# Fitting a nanobody to a strand, a helix and a loop

A strand on a protein's surface offers backbone hydrogen bonds, but water can make those too. A binder has to pair with it while also accommodating the greasy and charged side chains nearby. That is the problem posed by UPF0102 protein J6I62_03425 from Bacillota, where the site combines strands, a helix and loops. Every structure and binding effect here is inferred by computation, and none has been observed.

The target, possibly one domain of the protein: MAKKKLGRDGESVAASFLKEKGYIILERNFAYRRGEIDIIAKLGKTLHFVEVKTRKSTLYGTPAMTVTTLKQQKIFNTAAYYLQKNGILNSPCSFDVIELFKFPDGRFAVNHIENAFEG

The starting nanobody: QVQLVESGGGSVQAGGSLRLSCAASGRTFSLADMAWFRQAPGKERENVAVIVSSNLRTYYAESVKGRFTISRDNAKNTVYLQMNSLKPEDTAVYYCAALLIVGETPEVTILEFYWGQGTQVTVSS

Co-folded model of the target and the binder:
Amino acid sequence: MAKKKLGRDGESVAASFLKEKGYIILERNFAYRRGEIDIIAKLGKTLHFVEVKTRKSTLYGTPAMTVTTLKQQKIFNTAAYYLQKNGILNSPCSFDVIELFKFPDGRFAVNHIENAFEG
Amino acid sequence: QVQLVESGGGSVQAGGSLRLSCAASGRTFSLADMAWFRQAPGKERENVAVIVSSNLRTYYAESVKGRFTISRDNAKNTVYLQMNSLKPEDTAVYYCAALLIVGETPEVTILEFYWGQGTQVTVSS
């Protein structure tokens, strides 16, 4: 099987980063209707709904990409479905962005922005 | 964990110089790649300079090459940015950043950004 696409390679890196920080990965690429959440993870009592954005970098460069209002709405709807489907009533939720910078030498640098947007 | 504190910002006329300092505490400074970023009002944060921990190689954004110099003093846990020939376009909040290894696999090394609070640099015409 061919290697994952660049964006999906970045998703696996983000999942590994979260595991190293003590998160439990619950879902990847969880979809509902026209929305998708890249990673659903748990740390303590809090559920983290994570959008992963990957960029190439020739120098430790940014720009940080914002999540559009339309994309935020799709994420909110998909998260609500996940909570309903799994009978989750009382867990705190966080909507996170993970920015990944892929360097030419193959290293990835991670910037994890917890609570990047609110519904 | 890692705390980064920038200093040395201020106001200067075009053509002038400033030296920024970033003092690091916490986890081992000597293992971290160190960088300076800047963010002008209404613009995205951009990388200005990097100094690699393992071989001390330096990298610069094209817009500052020849004018800015990054250096580090591991004995003092401090990284510096010497900024010469300053232009109004250099006006920004300057952030120190550290990159430390979080995990490695045979296929990939994963680093995490740690950020300072920023220091304002203002260059007037």
């Amino acid at each position: 099987m061919a290697k994952k696409k660049l964006g999906r390679d970045g998703e696996s890196v983000a999942a590994s980063f979260l595991k190293e920080k003590g998160y439990i990965i619950l879902e990847r690429n969880f979809a509902y209707r026209r929305g998708e959440i890249d990673i659903i993870a748990k740390l303590g009592k809090t559920l983290h709904f994570v959008e992963v954005k990957t960029r190439k970098s020739t120098l430790y460069g940014t720009p940080a990409m914002t999540v559009t209002t339309l994309k935020q709405q799709k994420i909110f709807n998909t998260a609500a479905y996940y909570l309903q489907k799994n009978g989750i009533l009382n867990s705190p939720c966080s909507f996170d962005v993970i920015e990944l910078f892929k360097f030419p030498d193959g290293r990835f640098a991670v910037n994890h922005i917890e609570n990047a947007f609110e519904g | 964990q890692v705390q980064l504190v920038e200093s040395g910002g201020g106001s200067v006329q075009a053509g002038g110089s400033l030296r920024l300092s970033c003092a690091a505490s916490g986890r081992t400074f000597s293992l971290a790649d160190m960088a300076w970023f800047r963010q002008a009002p209404g613009k995205e944060r951009e990388n200005v300079a990097v100094i690699v921990s393992s071989n001390l190689r330096t990298y610069y954004a094209e817009s500052v090459k020849g004018r800015f110099t990054i250096s580090r003093d591991n004995a003092k846990n401090t990284v510096y940015l010497q900024m010469n020939s300053l232009k109004p376009e250099d006006t920004a909040v300057y952030y120190c950043a550290a990159l430390l290894i979080v995990g490695e696999t045979p296929e990939v090394t994963i680093l995490e950004f740690y950020w300072g609070q920023g220091t304002q640099v203002t260059v007037s015409s």

Numbering runs sequentially along each chain, with no antibody scheme. Swapped residues are always the binder's, and each variant is compared with the baseline, the best design so far.

## CDR3 and its neighbors along the strand

Problem: Binder Val108 rests against target Phe108. Is the interaction likely to be reinforced by Val108→Ile?

Solution: No, it is likely left as is. Ile108 meets the same ring, and binder Trp115 gains packing on target Asn111, but the baseline stays.

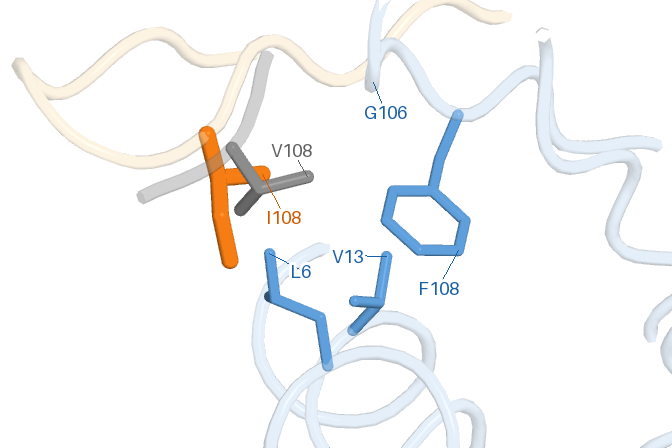
Val108→Ile near target Val13 and Phe108, with the old side chain gray, the new one orange and target residues blue. In every panel, a dashed line is a polar contact in that particular model; the text follows the consensus of the predictions, so the two can differ.

Problem: Val50 touches target Leu59 and Tyr60, Leu99 touches Tyr60 and Ala109, Gly103 grazes Glu20, and Val108 meets Phe108. Would Val50→Leu, Leu99→Gln, Gly103→Gln and Val108→Lys together improve our hit?

Solution: No, a large predicted setback, with no reliable pose. Polar groups may suit these mostly greasy contacts poorly, but no single swap can be blamed.

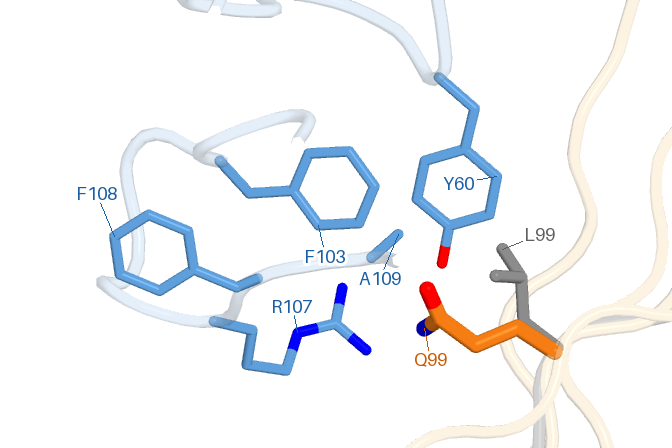
Leu99→Gln, laid onto the earlier pose, near target Tyr60 and Ala109.

Problem: Leu111 lies against target Arg107 and Ala109 while its backbone pairs with Phe108 and Val110. What happens to affinity with Leu111→Ile?

Solution: Predicted affinity falls sharply, and the binder cannot be placed with confidence. Isoleucine only moves a branch nearer the backbone, so shape seems to matter here.

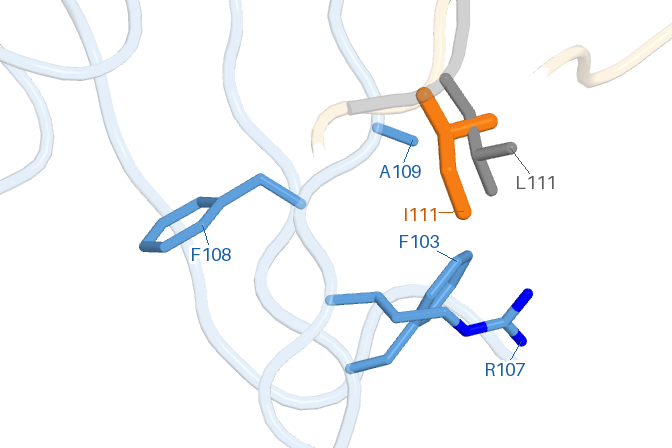
Leu111→Ile beside target Arg107, Phe108 and Ala109.

Problem: Back to Val108 and its contact with target Phe108. Is Val108→Lys alone likely to reinforce the interaction?

Solution: No, it likely changes little. Lys108 holds no steady contact, and binder Asp33 loses its hydrogen bond to target Tyr60. Both contacts look dispensable.

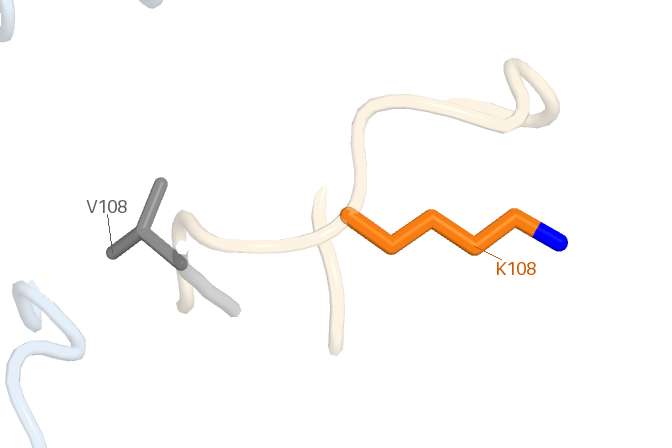
Val108→Lys, with the old binder laid onto the new pose and no target residue close enough to draw.

Problem: CDR1's Asp33 hydrogen-bonds to target Tyr60 and forms a salt bridge with Arg107. Would Asp33→Glu improve our hit?

Solution: No, it is predicted to be a lateral change. The longer acid keeps both interactions and adds packing on Tyr60, without evident benefit.

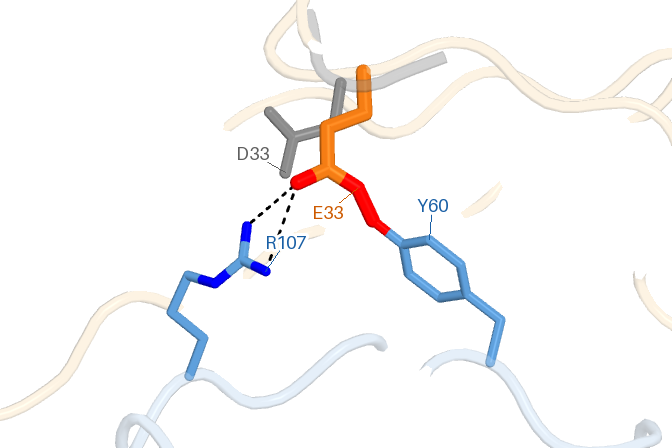
Asp33→Glu with target Tyr60 and Arg107.

Problem: Leu111's side chain covers target Arg107 and Ala109. What does Leu111→Trp do to affinity?

Solution: Computed affinity drops steeply, and no dependable pose emerges. The broad indole is probably too bulky to sit between closely paired strands.

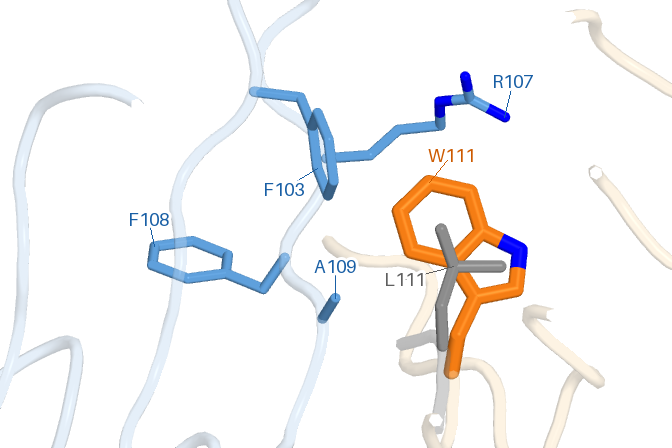
Leu111→Trp near target Phe103, Arg107 and Ala109.

Problem: Asp33 engages target Tyr60 and Arg107, Leu99 meets Tyr60 and Ala109, Val102 touches Phe17 and Glu20, and Leu111 pairs with the strand. Are Asp33→Lys, Leu99→Glu, Val102→Leu and Leu111→Gly likely to reinforce binding?

Solution: No, it is likely undermined severely, and the pose becomes uncertain. Lysine facing target Arg107 and the loss of leucine packing are both plausible causes.

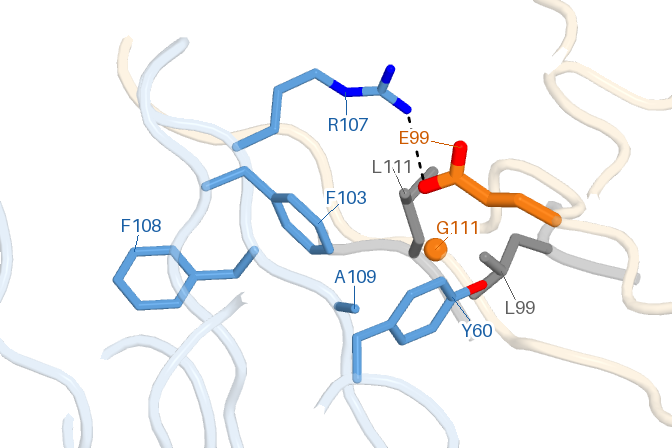
Leu111→Gly and Leu99→Glu near target Tyr60, Arg107 and Ala109.

## The loop and the strand face

Problem: CDR2's Tyr59 leans on target Leu59. Would Tyr59→Lys give a better hit?

Solution: No, the prediction is a sideways move. Lys59 still packs there, presumably through its hydrocarbon stem, so a ring seems unnecessary.

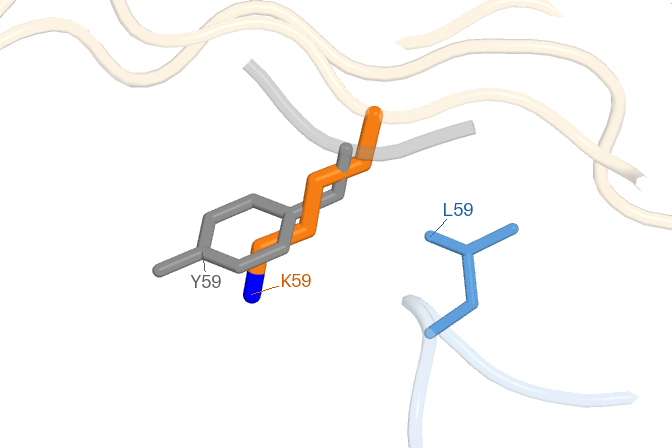
Tyr59→Lys beside target Leu59.

Problem: Leu99 touches target Tyr60 and Ala109, Val102 touches Phe17 and Glu20, Phe113 covers Phe101, Ala109 and Asn111, and Tyr114 brushes Lys21. How does affinity respond to Leu99→Ser, Val102→Gly, Phe113→Ser and Tyr114→Phe?

Solution: Predicted affinity falls, with no trustworthy pose. The combined loss of hydrophobic surface may explain it.

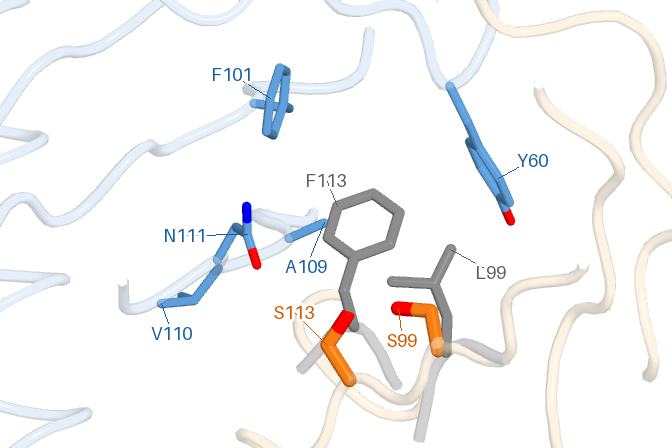
Phe113→Ser and Leu99→Ser, laid onto the earlier pose, near target Tyr60, Phe101 and Ala109.

Problem: Besides covering target Phe101, Ala109 and Asn111, Phe113 pairs with the backbone of Val110. Is Phe113→Ile likely to reinforce the interaction?

Solution: Yes, it is likely reinforced, and this becomes the baseline. Ile113 keeps the backbone pairing and packs on target Phe101, Ala109 and Val110. The pose shifts: binder Phe37 gains target Phe101, Val50 gains Phe103, and Tyr59 gains Asp105, while several contacts with target Leu59 and Tyr60 disappear. A compact, strand-favoring side chain may let the binder settle better against the sheet.

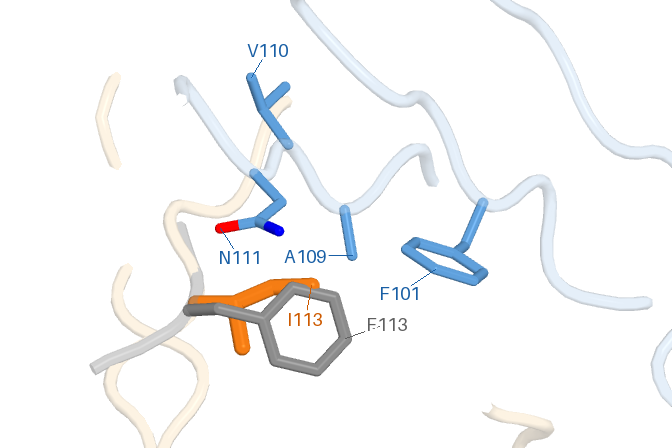
Phe113→Ile against target Phe101, Ala109, Val110 and Asn111.

Problem: Now Asp33 bridges to target Arg107, Leu99 meets Phe103, Val108 meets Phe108, and Leu111 covers Arg107 and Ala109. Would Asp33→Gly, Leu99→Val, Val108→Ser and Leu111→Glu improve our hit?

Solution: No, a major predicted setback that leaves the pose unresolved. Burying an acid at 111 could be costly, though that swap is not isolated.

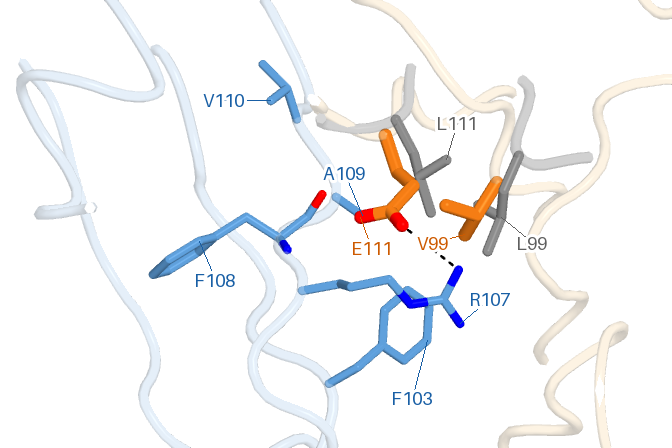
Leu111→Glu and Leu99→Val near target Phe103, Arg107 and Ala109.

## Where the strand meets the helix

Problem: Ile110 touches target Val13, Ser16 and Phe17, Asp33 and Leu111 both engage Arg107, and Tyr114 skims Lys21. What happens to affinity with Asp33→Gly, Ile110→Leu, Leu111→Ser and Tyr114→Arg?

Solution: Modelled affinity falls and the pose moves. Ser111 keeps the backbone bonds but loses the packing, Leu110 loses target Val13, and Gly33 and Arg114 make no lasting contact. Backbone pairing apparently cannot make up for these losses.

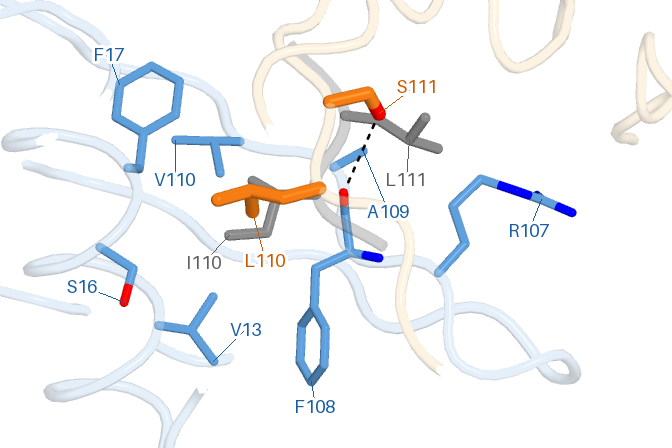
Leu111→Ser and Ile110→Leu near target Val13, Phe17 and Arg107.

Problem: Leu99 meets target Phe103, Val102 and Ile110 share Phe17, and Leu111 covers Arg107 and Ala109. Are Leu99→Phe, Val102→His, Ile110→Leu and Leu111→Ser likely to reinforce binding?

Solution: No, it is likely weakened greatly, with no credible pose. The previous variant held a pose with the same swaps at 110 and 111, so the new rings may add strain, although the other swaps differ too.

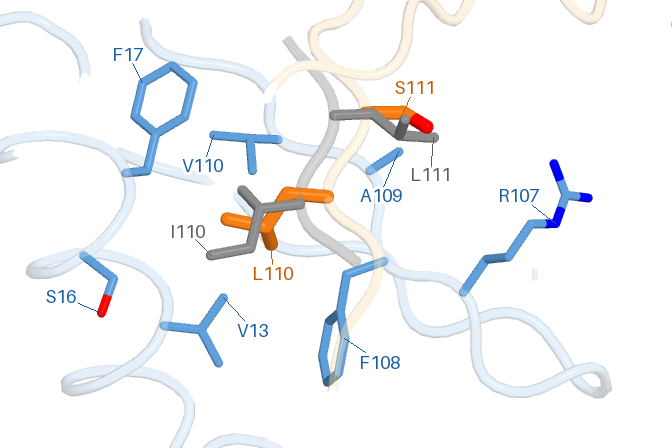
Ile110→Leu and Leu111→Ser near target Ser16, Phe17 and Ala109.

Problem: Asp33 bridges to target Arg107, Ile110 sits on the helix, and Leu111 and Ile113 pair with the strand. Would Asp33→Lys, Ile110→Ala, Leu111→Phe and Ile113→Leu improve on the baseline?

Solution: No, a large setback is predicted, and placement is unreliable. Charge reversal and reshaped packing arrive together, so their effects cannot be separated.

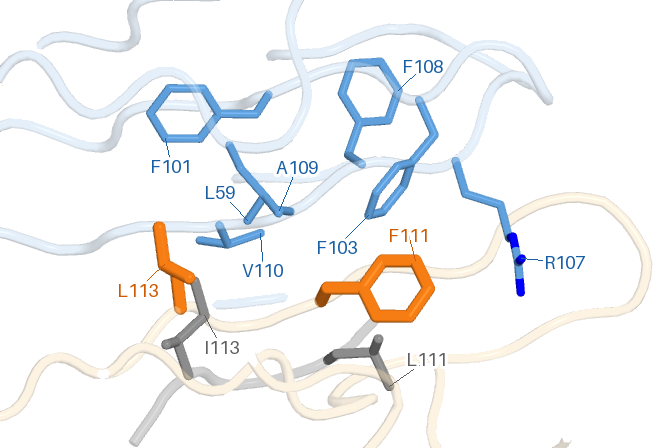
Leu111→Phe and Ile113→Leu near target Phe101, Arg107 and Ala109.

Problem: Glu112 lies on target Phe17 and forms a salt bridge with Lys21. What happens to affinity with Glu112→Phe?

Solution: Expected affinity plunges, and no convincing pose remains. Glutamate probably serves both neighbors, offering its stem to the ring and its charge to the lysine. Phenylalanine is bulkier and uncharged.

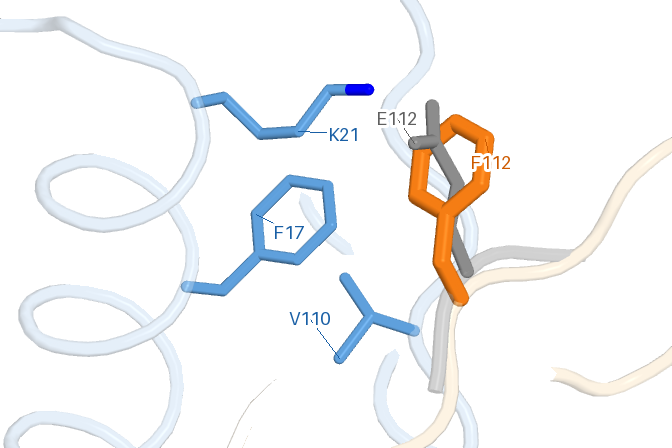
Glu112→Phe beside target Phe17 and Lys21.

Problem: Gly103 only just reaches target Glu20. Is Gly103→Leu likely to reinforce the interaction?

Solution: Yes, it is likely reinforced, and the baseline takes this swap. Leu103 packs on target Glu20, while binder Ile110 loses target Ser16. Leucine may cover the glutamate's hydrocarbon stem, and replacing glycine may also steady the loop.

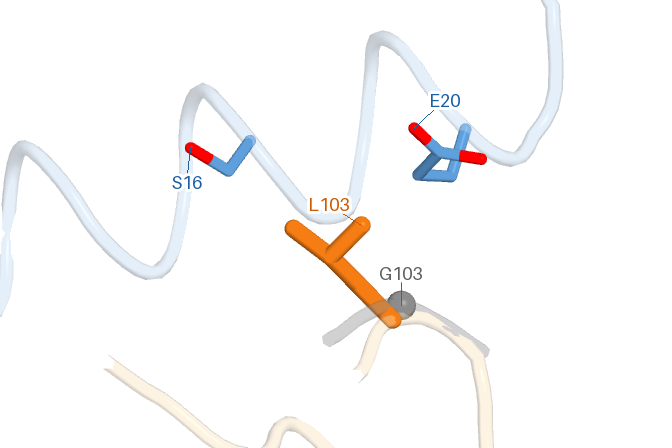
Gly103→Leu near target Ser16 and Glu20.

## CDR2 and the base of CDR3

Problem: Val52 grazes target Arg107, Ser53 and Leu56 have no steady partners, and Leu99 rests on Phe103. Would Val52→Thr, Ser53→Arg, Leu56→Gly and Leu99→Met improve our hit?

Solution: Yes, a predicted improvement, and all are carried forward. Met99 still packs on target Phe103, while the new CDR2 residues make no sustained contact. The contacts do not explain the gain, and no swap can claim it alone.

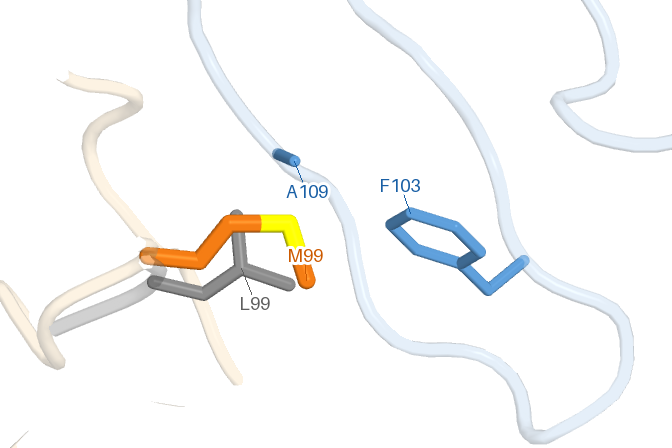
Leu99→Met near target Phe103 and Ala109.

## What this target wants

The best design combines Val52→Thr, Ser53→Arg, Leu56→Gly, Leu99→Met, Gly103→Leu and Phe113→Ile. It is predicted to bind far better than the start, with a confidently modelled interface.

Its sequence: QVQLVESGGGSVQAGGSLRLSCAASGRTFSLADMAWFRQAPGKERENVAVITRSNGRTYYAESVKGRFTISRDNAKNTVYLQMNSLKPEDTAVYYCAAMLIVLETPEVTILEIYWGQGTQVTVSS

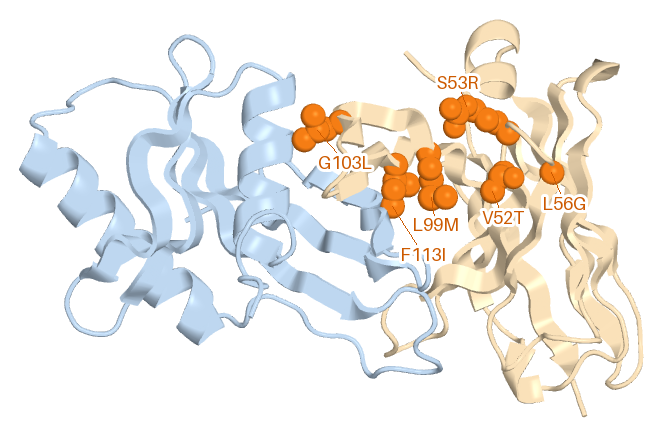
The final complex, with the target pale blue, the binder pale orange and side chains that differ from the start as orange spheres.

The predictions favor a CDR3 whose residues 109, 111 and 113 pair with the backbone of target Phe108 and Val110. They prefer leucine at binder 111 to the isoleucine or tryptophan tried alone, and isoleucine at 113 to phenylalanine. Against the helix, they favor Glu112 reaching target Lys21 and Leu103 covering Glu20, with binder Val102 and Ile110 retained on target Phe17.

The best model also keeps an acid at binder 33 facing target Arg107 and a flexible hydrophobe at 99 on target Phe103, though the evidence for needing them comes from combined swaps. Framework residues 42 to 44 grip the target loop around Thr62, but were never varied. Binder positions 59 and 108 appear tolerant. The changes to avoid, by these predictions, are reshaping Leu111, trading Glu112 for an aromatic ring, and stripping several hydrophobic contacts at once.